# A nanobody against a NIPSNAP family protein from Leisingera

The target is a NIPSNAP family protein from Leisingera.

Target sequence: MLYDLRTYRCRPGTMRRQLDFYAEQGFDAQRRHLGEPLFYGSVETGDVNSYVHLWQYRDAADRQTRRAALYKDPDWLEYRTRGAAFGYQTEQHNTLLRPAAFWTPPHQD

Starting nanobody, numbered sequentially along the chain: DVQLVESGGGLVQPGGSLRLSCAASESSLFKSYVAWYRQGPGEQRELVAVIAPKSETAYADSVKGRFTISRDNAKNMVYLLMSNLRPEDTAVYYCNRKKRNPWGQGTQVTVSS

All structures and binding effects described here are inferred by computation, not observed in experiments.

## CDR2 and CDR1 around the target's Phe86

The first design carries Glu56Gln in the nanobody's CDR2. Glu56 lies against the target's Arg17, Phe86 and Tyr88, forming a salt bridge with the arginine and a hydrogen bond with the tyrosine. The mutation is computed to be about neutral, and the starting nanobody remains the running best. Gln56 keeps only the contact with Arg17, now without the charge pairing. The glutamate's polar bonds may be worth less than they appear, since such bonds compete with water.

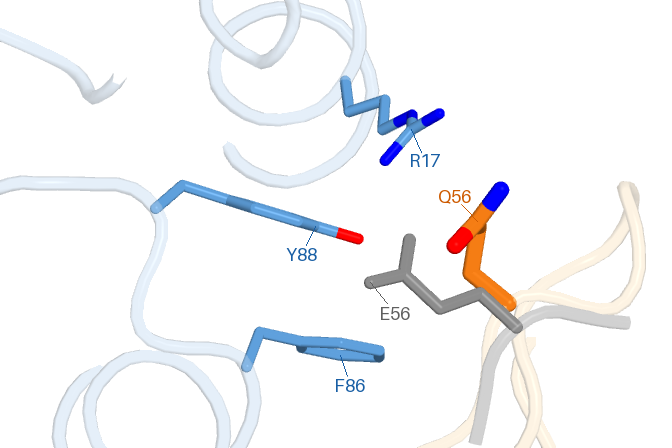
Glu56Gln beside Arg17, Phe86 and Tyr88, with the old side chain in gray, the new one in orange and the target's residues in blue. These views use one predicted model apiece and draw its polar contacts as dashes; the text counts only contacts that most of the models share.

The next design combines Tyr33Gly in CDR1 with Ala58Leu in CDR2. Tyr33 rests against the target's Phe21, Glu24, Gln25 and Phe86, while Ala58 meets Ala85 and Phe86. Together the mutations are computed to be strongly unfavorable, and both are dropped. No reliable binding pose emerges. Glycine removes a broad aromatic surface and leucine adds bulk where a methyl group already reaches the target, so either could be responsible.

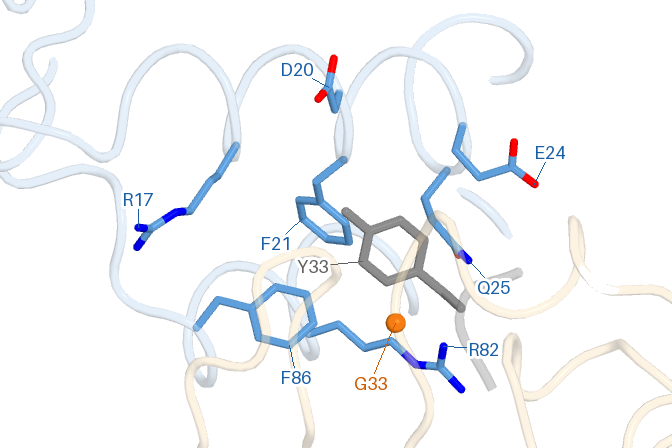
Tyr33Gly with the target's Phe21, Glu24, Gln25 and Phe86.

Ala35Leu enlarges a CDR1 residue that only grazes the target's Arg82. This is computed to be highly unfavorable, so Ala35 stays. The variant cannot be placed on the target with confidence. A likely explanation is that the alanine has little room around it, and a branched side chain crowds either the target or neighboring nanobody residues.

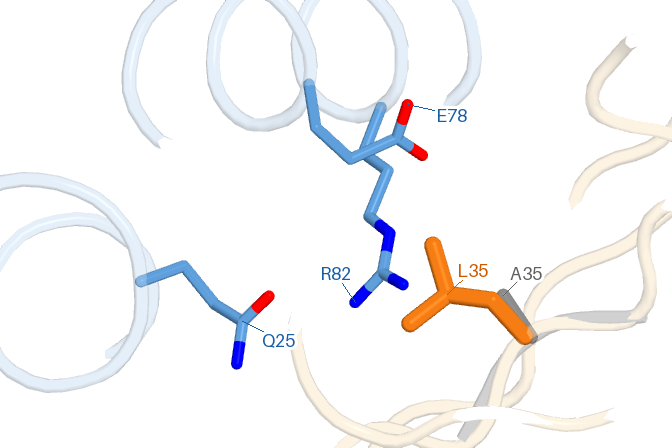
Ala35Leu laid onto the earlier design's pose, with the target's Gln25, Glu78 and Arg82.

## CDR3 near the target's Asp75 and Arg82

Arg100Gly removes a side chain from CDR3. Arg100 lies against the target's Asp75, making a salt bridge and a backbone hydrogen bond with it, but also comes close to the like charge of the target's Arg32. The computed effect is neutral, and the running best keeps its arginine. Gly100 has only faint contact with Asp75. Losing an attraction and a repulsion at once may roughly balance out.

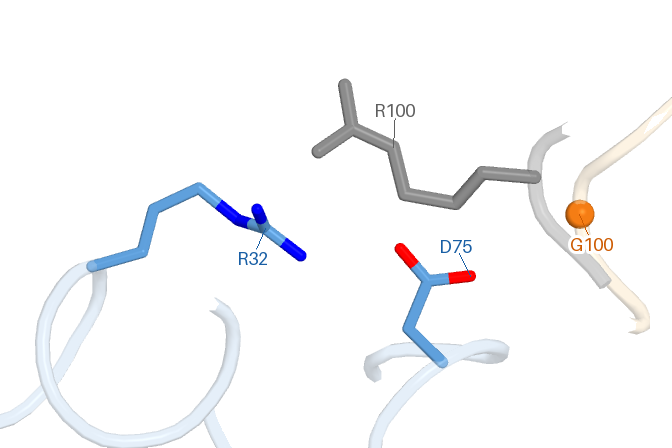
Arg100Gly with the target's Arg32 and Asp75.

Another design pairs Lys31Gln in CDR1 with Arg97Thr in CDR3. Lys31 brushes the target's Glu24, and Arg97 makes a backbone hydrogen bond with the target's Arg82. The pair is computed to make little difference and is not carried forward. Gln31 brushes Glu24 just as the lysine does, and Thr97 preserves the hydrogen bond. A bond made through the main chain need not depend on the side chain, which probably explains the tolerance.

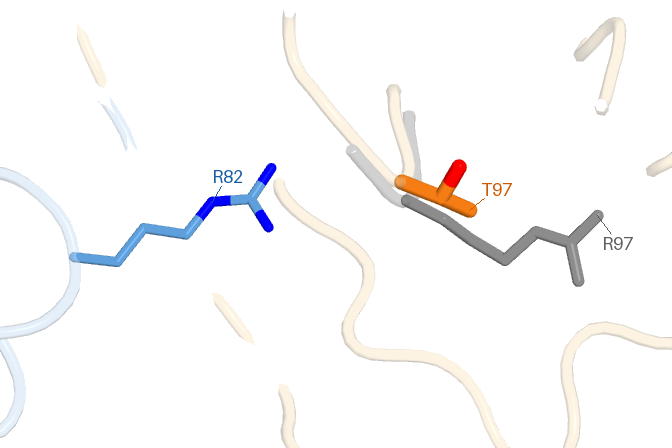
Arg97Thr beside the target's Arg82.

## The face toward Phe21, Glu24 and Phe86

Val50Pro and Glu56Ser come together in CDR2. Val50 sits against the target's Phe86, and Glu56 has its contacts with Arg17, Phe86 and Tyr88. This design is computed to be unfavorable and is set aside. Pro50 reaches both Arg82 and Phe86, whereas Ser56 only skims the glutamate's former partners. Elsewhere, the nanobody's Tyr33 gains a hydrogen bond to the backbone of the target's Phe21, and its Asn96 gains a backbone hydrogen bond with Arg82. Proline may strain the strand it occupies, or serine may leave too little contact, but the two effects cannot be separated.

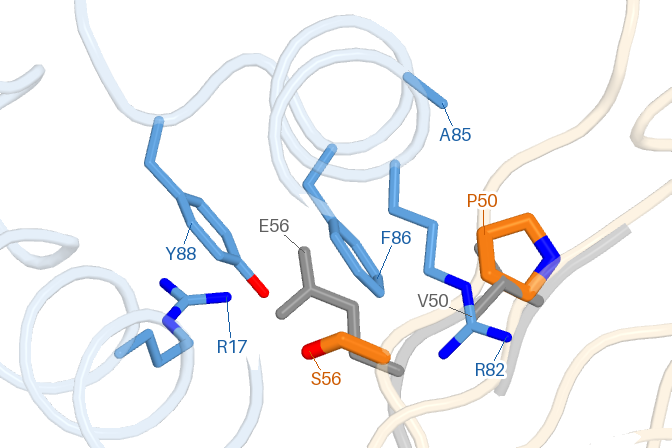
Val50Pro and Glu56Ser with the target's Arg17, Arg82, Phe86 and Tyr88.

Tyr33Phe takes only the hydroxyl from the nanobody ring that lies among the target's Phe21, Glu24, Gln25 and Phe86. The change is computed to be unfavorable, and tyrosine is retained. Phe33 touches the same residues and adds a backbone hydrogen bond with Glu24, so lost packing does not explain the result. The hydroxyl may matter for its ability to bond with the backbone of Phe21, although that bond is absent from the starting model.

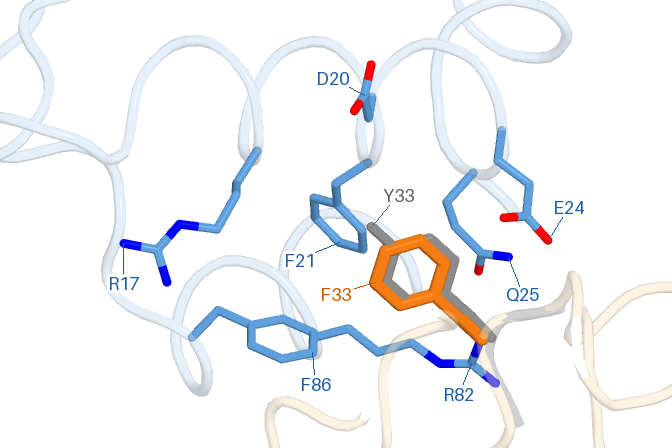
Tyr33Phe among the target's Phe21, Glu24, Gln25 and Phe86.

Next door in CDR1, Ser32Asn replaces a residue in light contact with the target's Glu24. The computed outcome is essentially unchanged, and Ser32 stays. Asn32 presses against Glu24 and hydrogen bonds to it, while the nanobody's Lys99 picks up a backbone hydrogen bond with the target's Asp75. These polar contacts may simply replace bonds that the same groups would make with water.

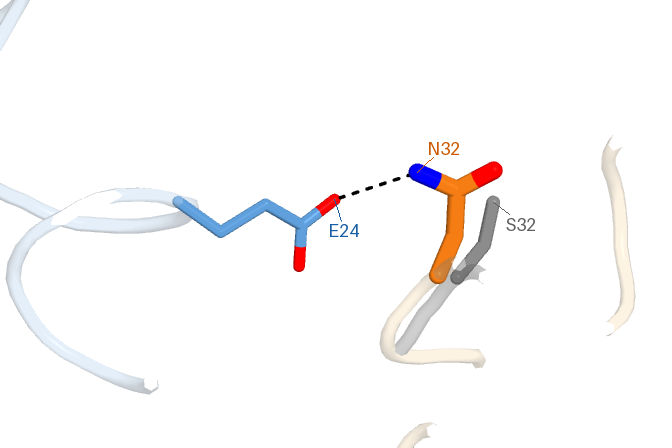
Ser32Asn beside the target's Glu24.

## The base of CDR3

Asn96Asp and Arg97Trp alter adjacent nanobody residues. Asn96 makes marginal contact with the target's Arg82, and Arg97 has its backbone hydrogen bond to the same residue. The combination is computed to be neutral and is not kept. Asp96 forms a salt bridge with Arg82, while Trp97 loses the hydrogen bond and merely grazes Gln25. The nanobody's Ser32 also gains a hydrogen bond to the target's Glu24. Gains and losses could be cancelling, so the value of the salt bridge alone is unknown.

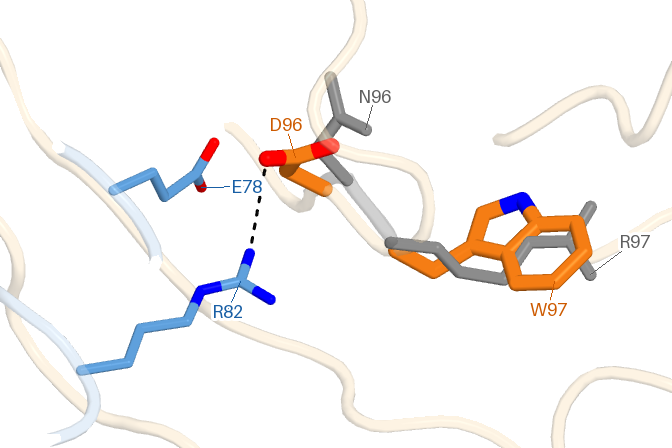
Asn96Asp and Arg97Trp with the target's Glu78 and Arg82.

## The CDR2 loop and the residues facing Arg82

Pro53Arg changes a CDR2 residue that just reaches the target's Glu24. It is computed to be unfavorable, leaving the starting nanobody as the running best. No dependable pose is found, even though an arginine could in principle pair with that glutamate. The proline may help hold the loop in shape, or the long side chain may not fit.

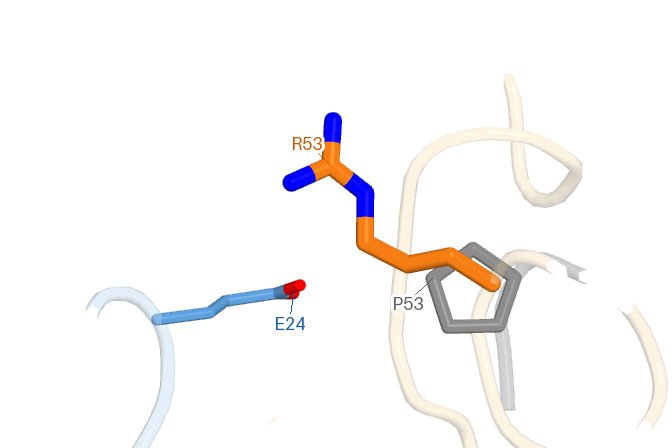
Pro53Arg near the target's Glu24.

Ala52Gly removes a methyl group that rests on the target's Phe86. This mutation is computed to be favorable, and the design becomes the running best. Gly52 has no persistent contact with the target, but the nanobody's Val50 now reaches Arg82. Meanwhile, the nanobody's Glu56 loses its salt bridge with Arg17 and both its hydrogen bond and its packing with Tyr88. A plausible reading is that the smaller, more flexible residue lets CDR2 settle differently around Phe86, and that this fit outweighs the lost contacts.

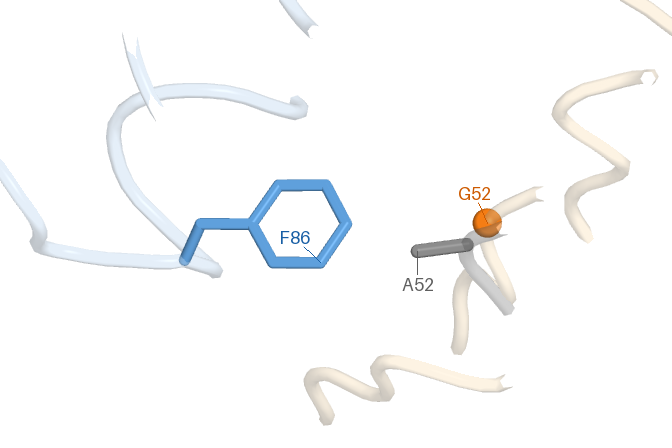
Ala52Gly beside the target's Phe86.

On the Gly52 background, Ala35Trp and Asn96Tyr introduce aromatic rings at nanobody positions that each touch the target's Arg82 only lightly. The design is computed to be strongly unfavorable, and neither mutation is kept. It yields no trustworthy pose. Crowding would fit the earlier result with leucine at position 35, though Tyr96 may also contribute. Light contact evidently need not mean there is space to fill.

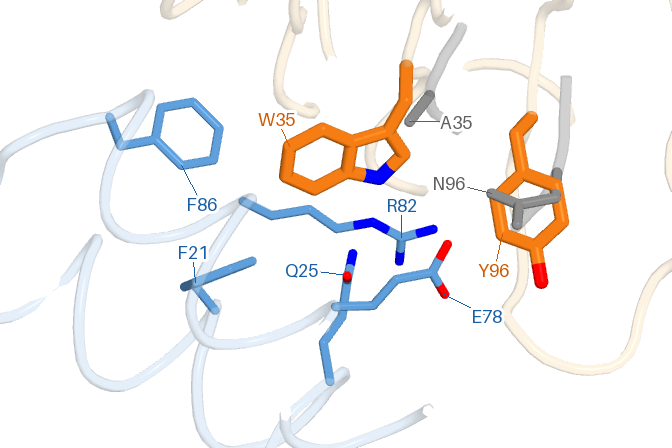
Ala35Trp and Asn96Tyr with the target's Phe21, Gln25, Glu78, Arg82 and Phe86.

Thr57Ala shortens a CDR2 residue in glancing contact with the target's Phe86. The computed effect is favorable, so Ala57 joins Gly52 in the running best. The alanine touches Phe86 just as lightly, and the contacts do not explain the gain. Removing a side chain that branches next to the backbone may subtly change how this stretch lies.

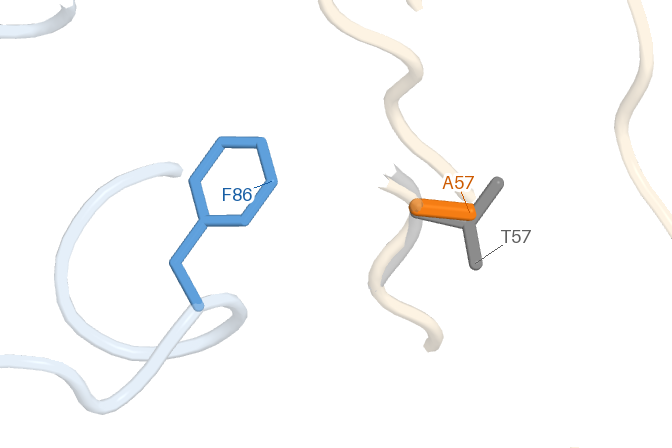
Thr57Ala beside the target's Phe86.

## Contacts along the helix bearing Asp20 and Phe21

Tyr33Thr puts a short, hydroxyl-bearing side chain in place of the nanobody ring that contacts the target's Phe21, Glu24, Gln25 and Phe86. This is computed to be very unfavorable, and Tyr33 remains. As in the design containing Gly33, no credible pose is obtained. Phenylalanine keeps the pose at a cost, while threonine loses it. That pattern suggests the ring is the main requirement, with a hydroxyl helping when it is held at the ring's far end.

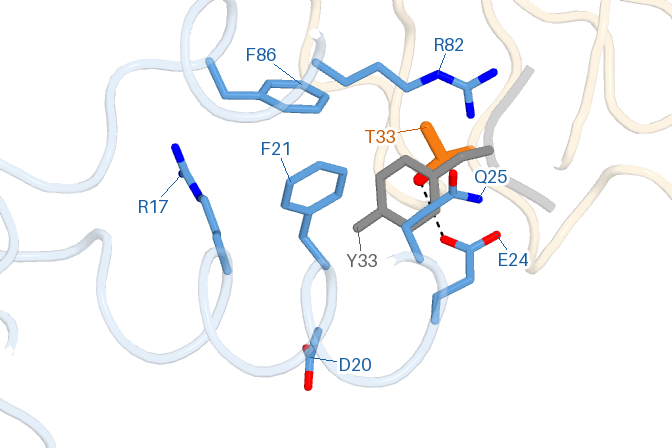
Tyr33Thr with the target's Phe21, Glu24, Gln25 and Phe86.

In CDR2, Lys54Arg exchanges one positive side chain for another where the lysine only brushes the target's Asp20. The mutation is computed to be neutral, and the running best keeps Lys54. Arg54 forms a salt bridge with Asp20, and the nanobody's Arg100 is no longer close to the target's Arg32. Both changes look helpful, but charges at the edge of an interface are probably screened enough by water to count for little.

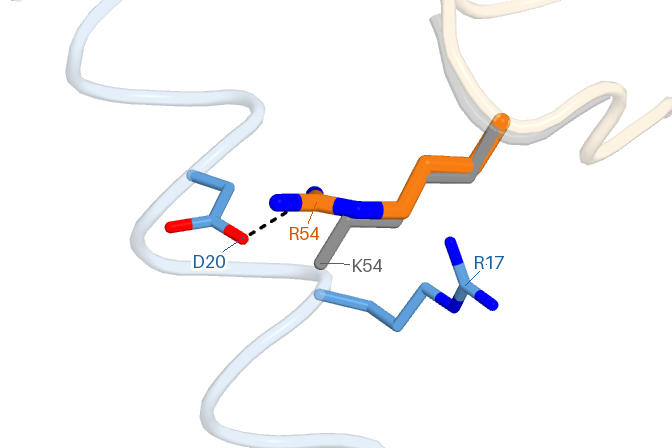
Lys54Arg with the target's Arg17 and Asp20.

## The CDR2 strand beside Ala85 and Phe86

Glu56Gln is now made in the nanobody carrying Gly52 and Ala57, where Glu56 rests only against the target's Phe86. Here it is computed to be unfavorable, and glutamate stays. Gln56 keeps the Phe86 contact, so the contacts give no explanation. The same mutation is neutral in the starting nanobody, which shows that a result on one background may not transfer to another.

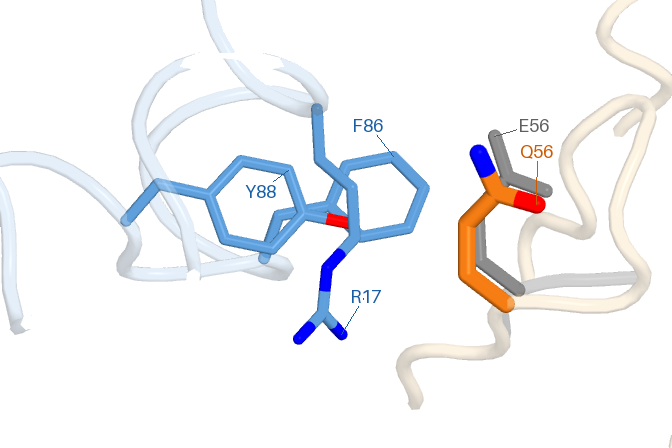
Glu56Gln with the target's Arg17, Phe86 and Tyr88.

Ser28Thr in CDR1 is combined with Ala58Gly in CDR2. The nanobody's Ser28 has no lasting contact with the target, while Ala58 lies against Ala85 and Phe86. The pair is computed to be favorable, and both mutations enter the running best. Thr28 remains away from the target and Gly58 only skims the alanine's former partners, but the nanobody's Tyr59 gains a backbone-to-backbone hydrogen bond with Ala85. Removing the methyl group plausibly lets the main chains approach each other. Neither mutation is tested alone, however, so a contribution from Thr28 cannot be excluded.

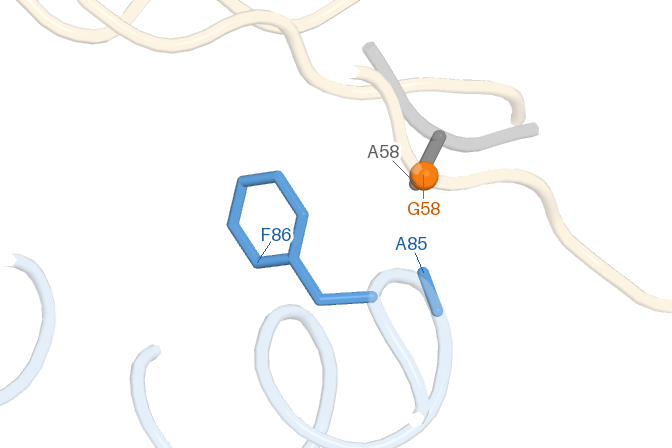
Ala58Gly beside the target's Ala85 and Phe86.

Tyr59Phe removes the hydroxyl from the nanobody residue whose backbone now bonds to that of the target's Ala85. The computed effect is neutral, and Tyr59 is kept. Phe59 preserves the hydrogen bond, as expected for a main-chain interaction, although the nanobody's Val50 loses its contact with Arg82. This hydroxyl appears dispensable, unlike the one on Tyr33.

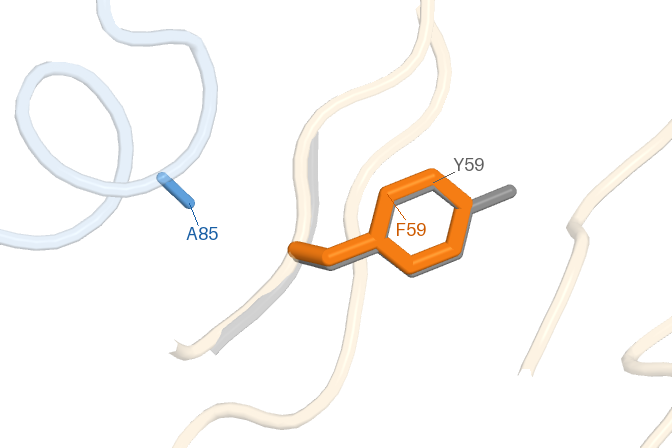
Tyr59Phe beside the target's Ala85.

## What the target wants from a binder

The best design overall carries Ser28Thr, Ala52Gly, Thr57Ala and Ala58Gly. It is computed to be far more favorable than the starting nanobody, and its interface is predicted with confidence.

Final sequence: DVQLVESGGGLVQPGGSLRLSCAASESTLFKSYVAWYRQGPGEQRELVAVIGPKSEAGYADSVKGRFTISRDNAKNMVYLLMSNLRPEDTAVYYCNRKKRNPWGQGTQVTVSS

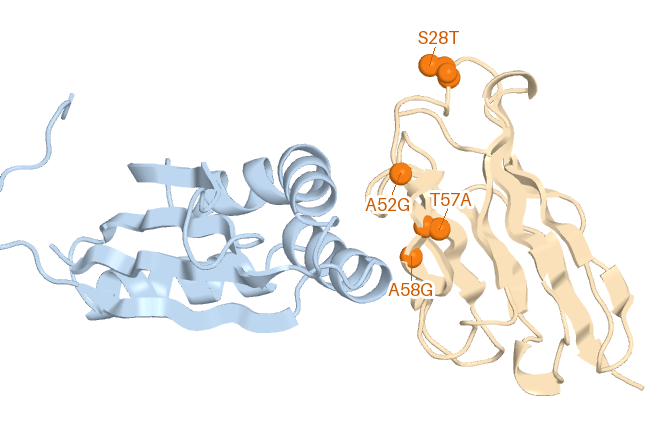
The final complex, with the target in pale blue, the nanobody in pale orange and the side chains that differ from the start as orange spheres.

The predictions favor a tyrosine at nanobody position 33, with its ring against the target's Phe21, Glu24, Gln25 and Phe86. In the final model its hydroxyl is also credited with a bond to the backbone of Phe21. The target's helix from Asp75 to Phe86 provides much of the remaining surface. The nanobody's framework Tyr37 hydrogen bonds to Glu78 and Arg82, Leu47 lies against Thr81 and Arg82, and Val50 meets Arg82 and Phe86. Tyr37 and Leu47 are never varied, so their importance rests on the modelled contacts alone.

Around the target's Ala85 and Phe86, the predictions favor a compact CDR2: glycine at 52, alanine at 57 and, with the caveat that it arrives alongside Thr28, glycine at 58. In this arrangement the backbone at position 59 bonds to Ala85, and glutamate is preferred over glutamine at 56. CDR3 contacts the target's Gln25, Asp75, Glu78 and Arg82, but tolerates side-chain changes at 97 and 100. Added salt bridges to Asp20 or Arg82 come with no net predicted gain in binding.

The predictions argue against removing the ring or hydroxyl of Tyr33, enlarging Ala35 or replacing Pro53 with arginine. Leu58, Tyr96, Pro50 and Ser56 also deserve caution, though each appears only in an unfavorable pair. Overall, the predictions favor keeping the aromatic anchor and trimming the nearby CDR2 side chains over adding bulk or charge pairs.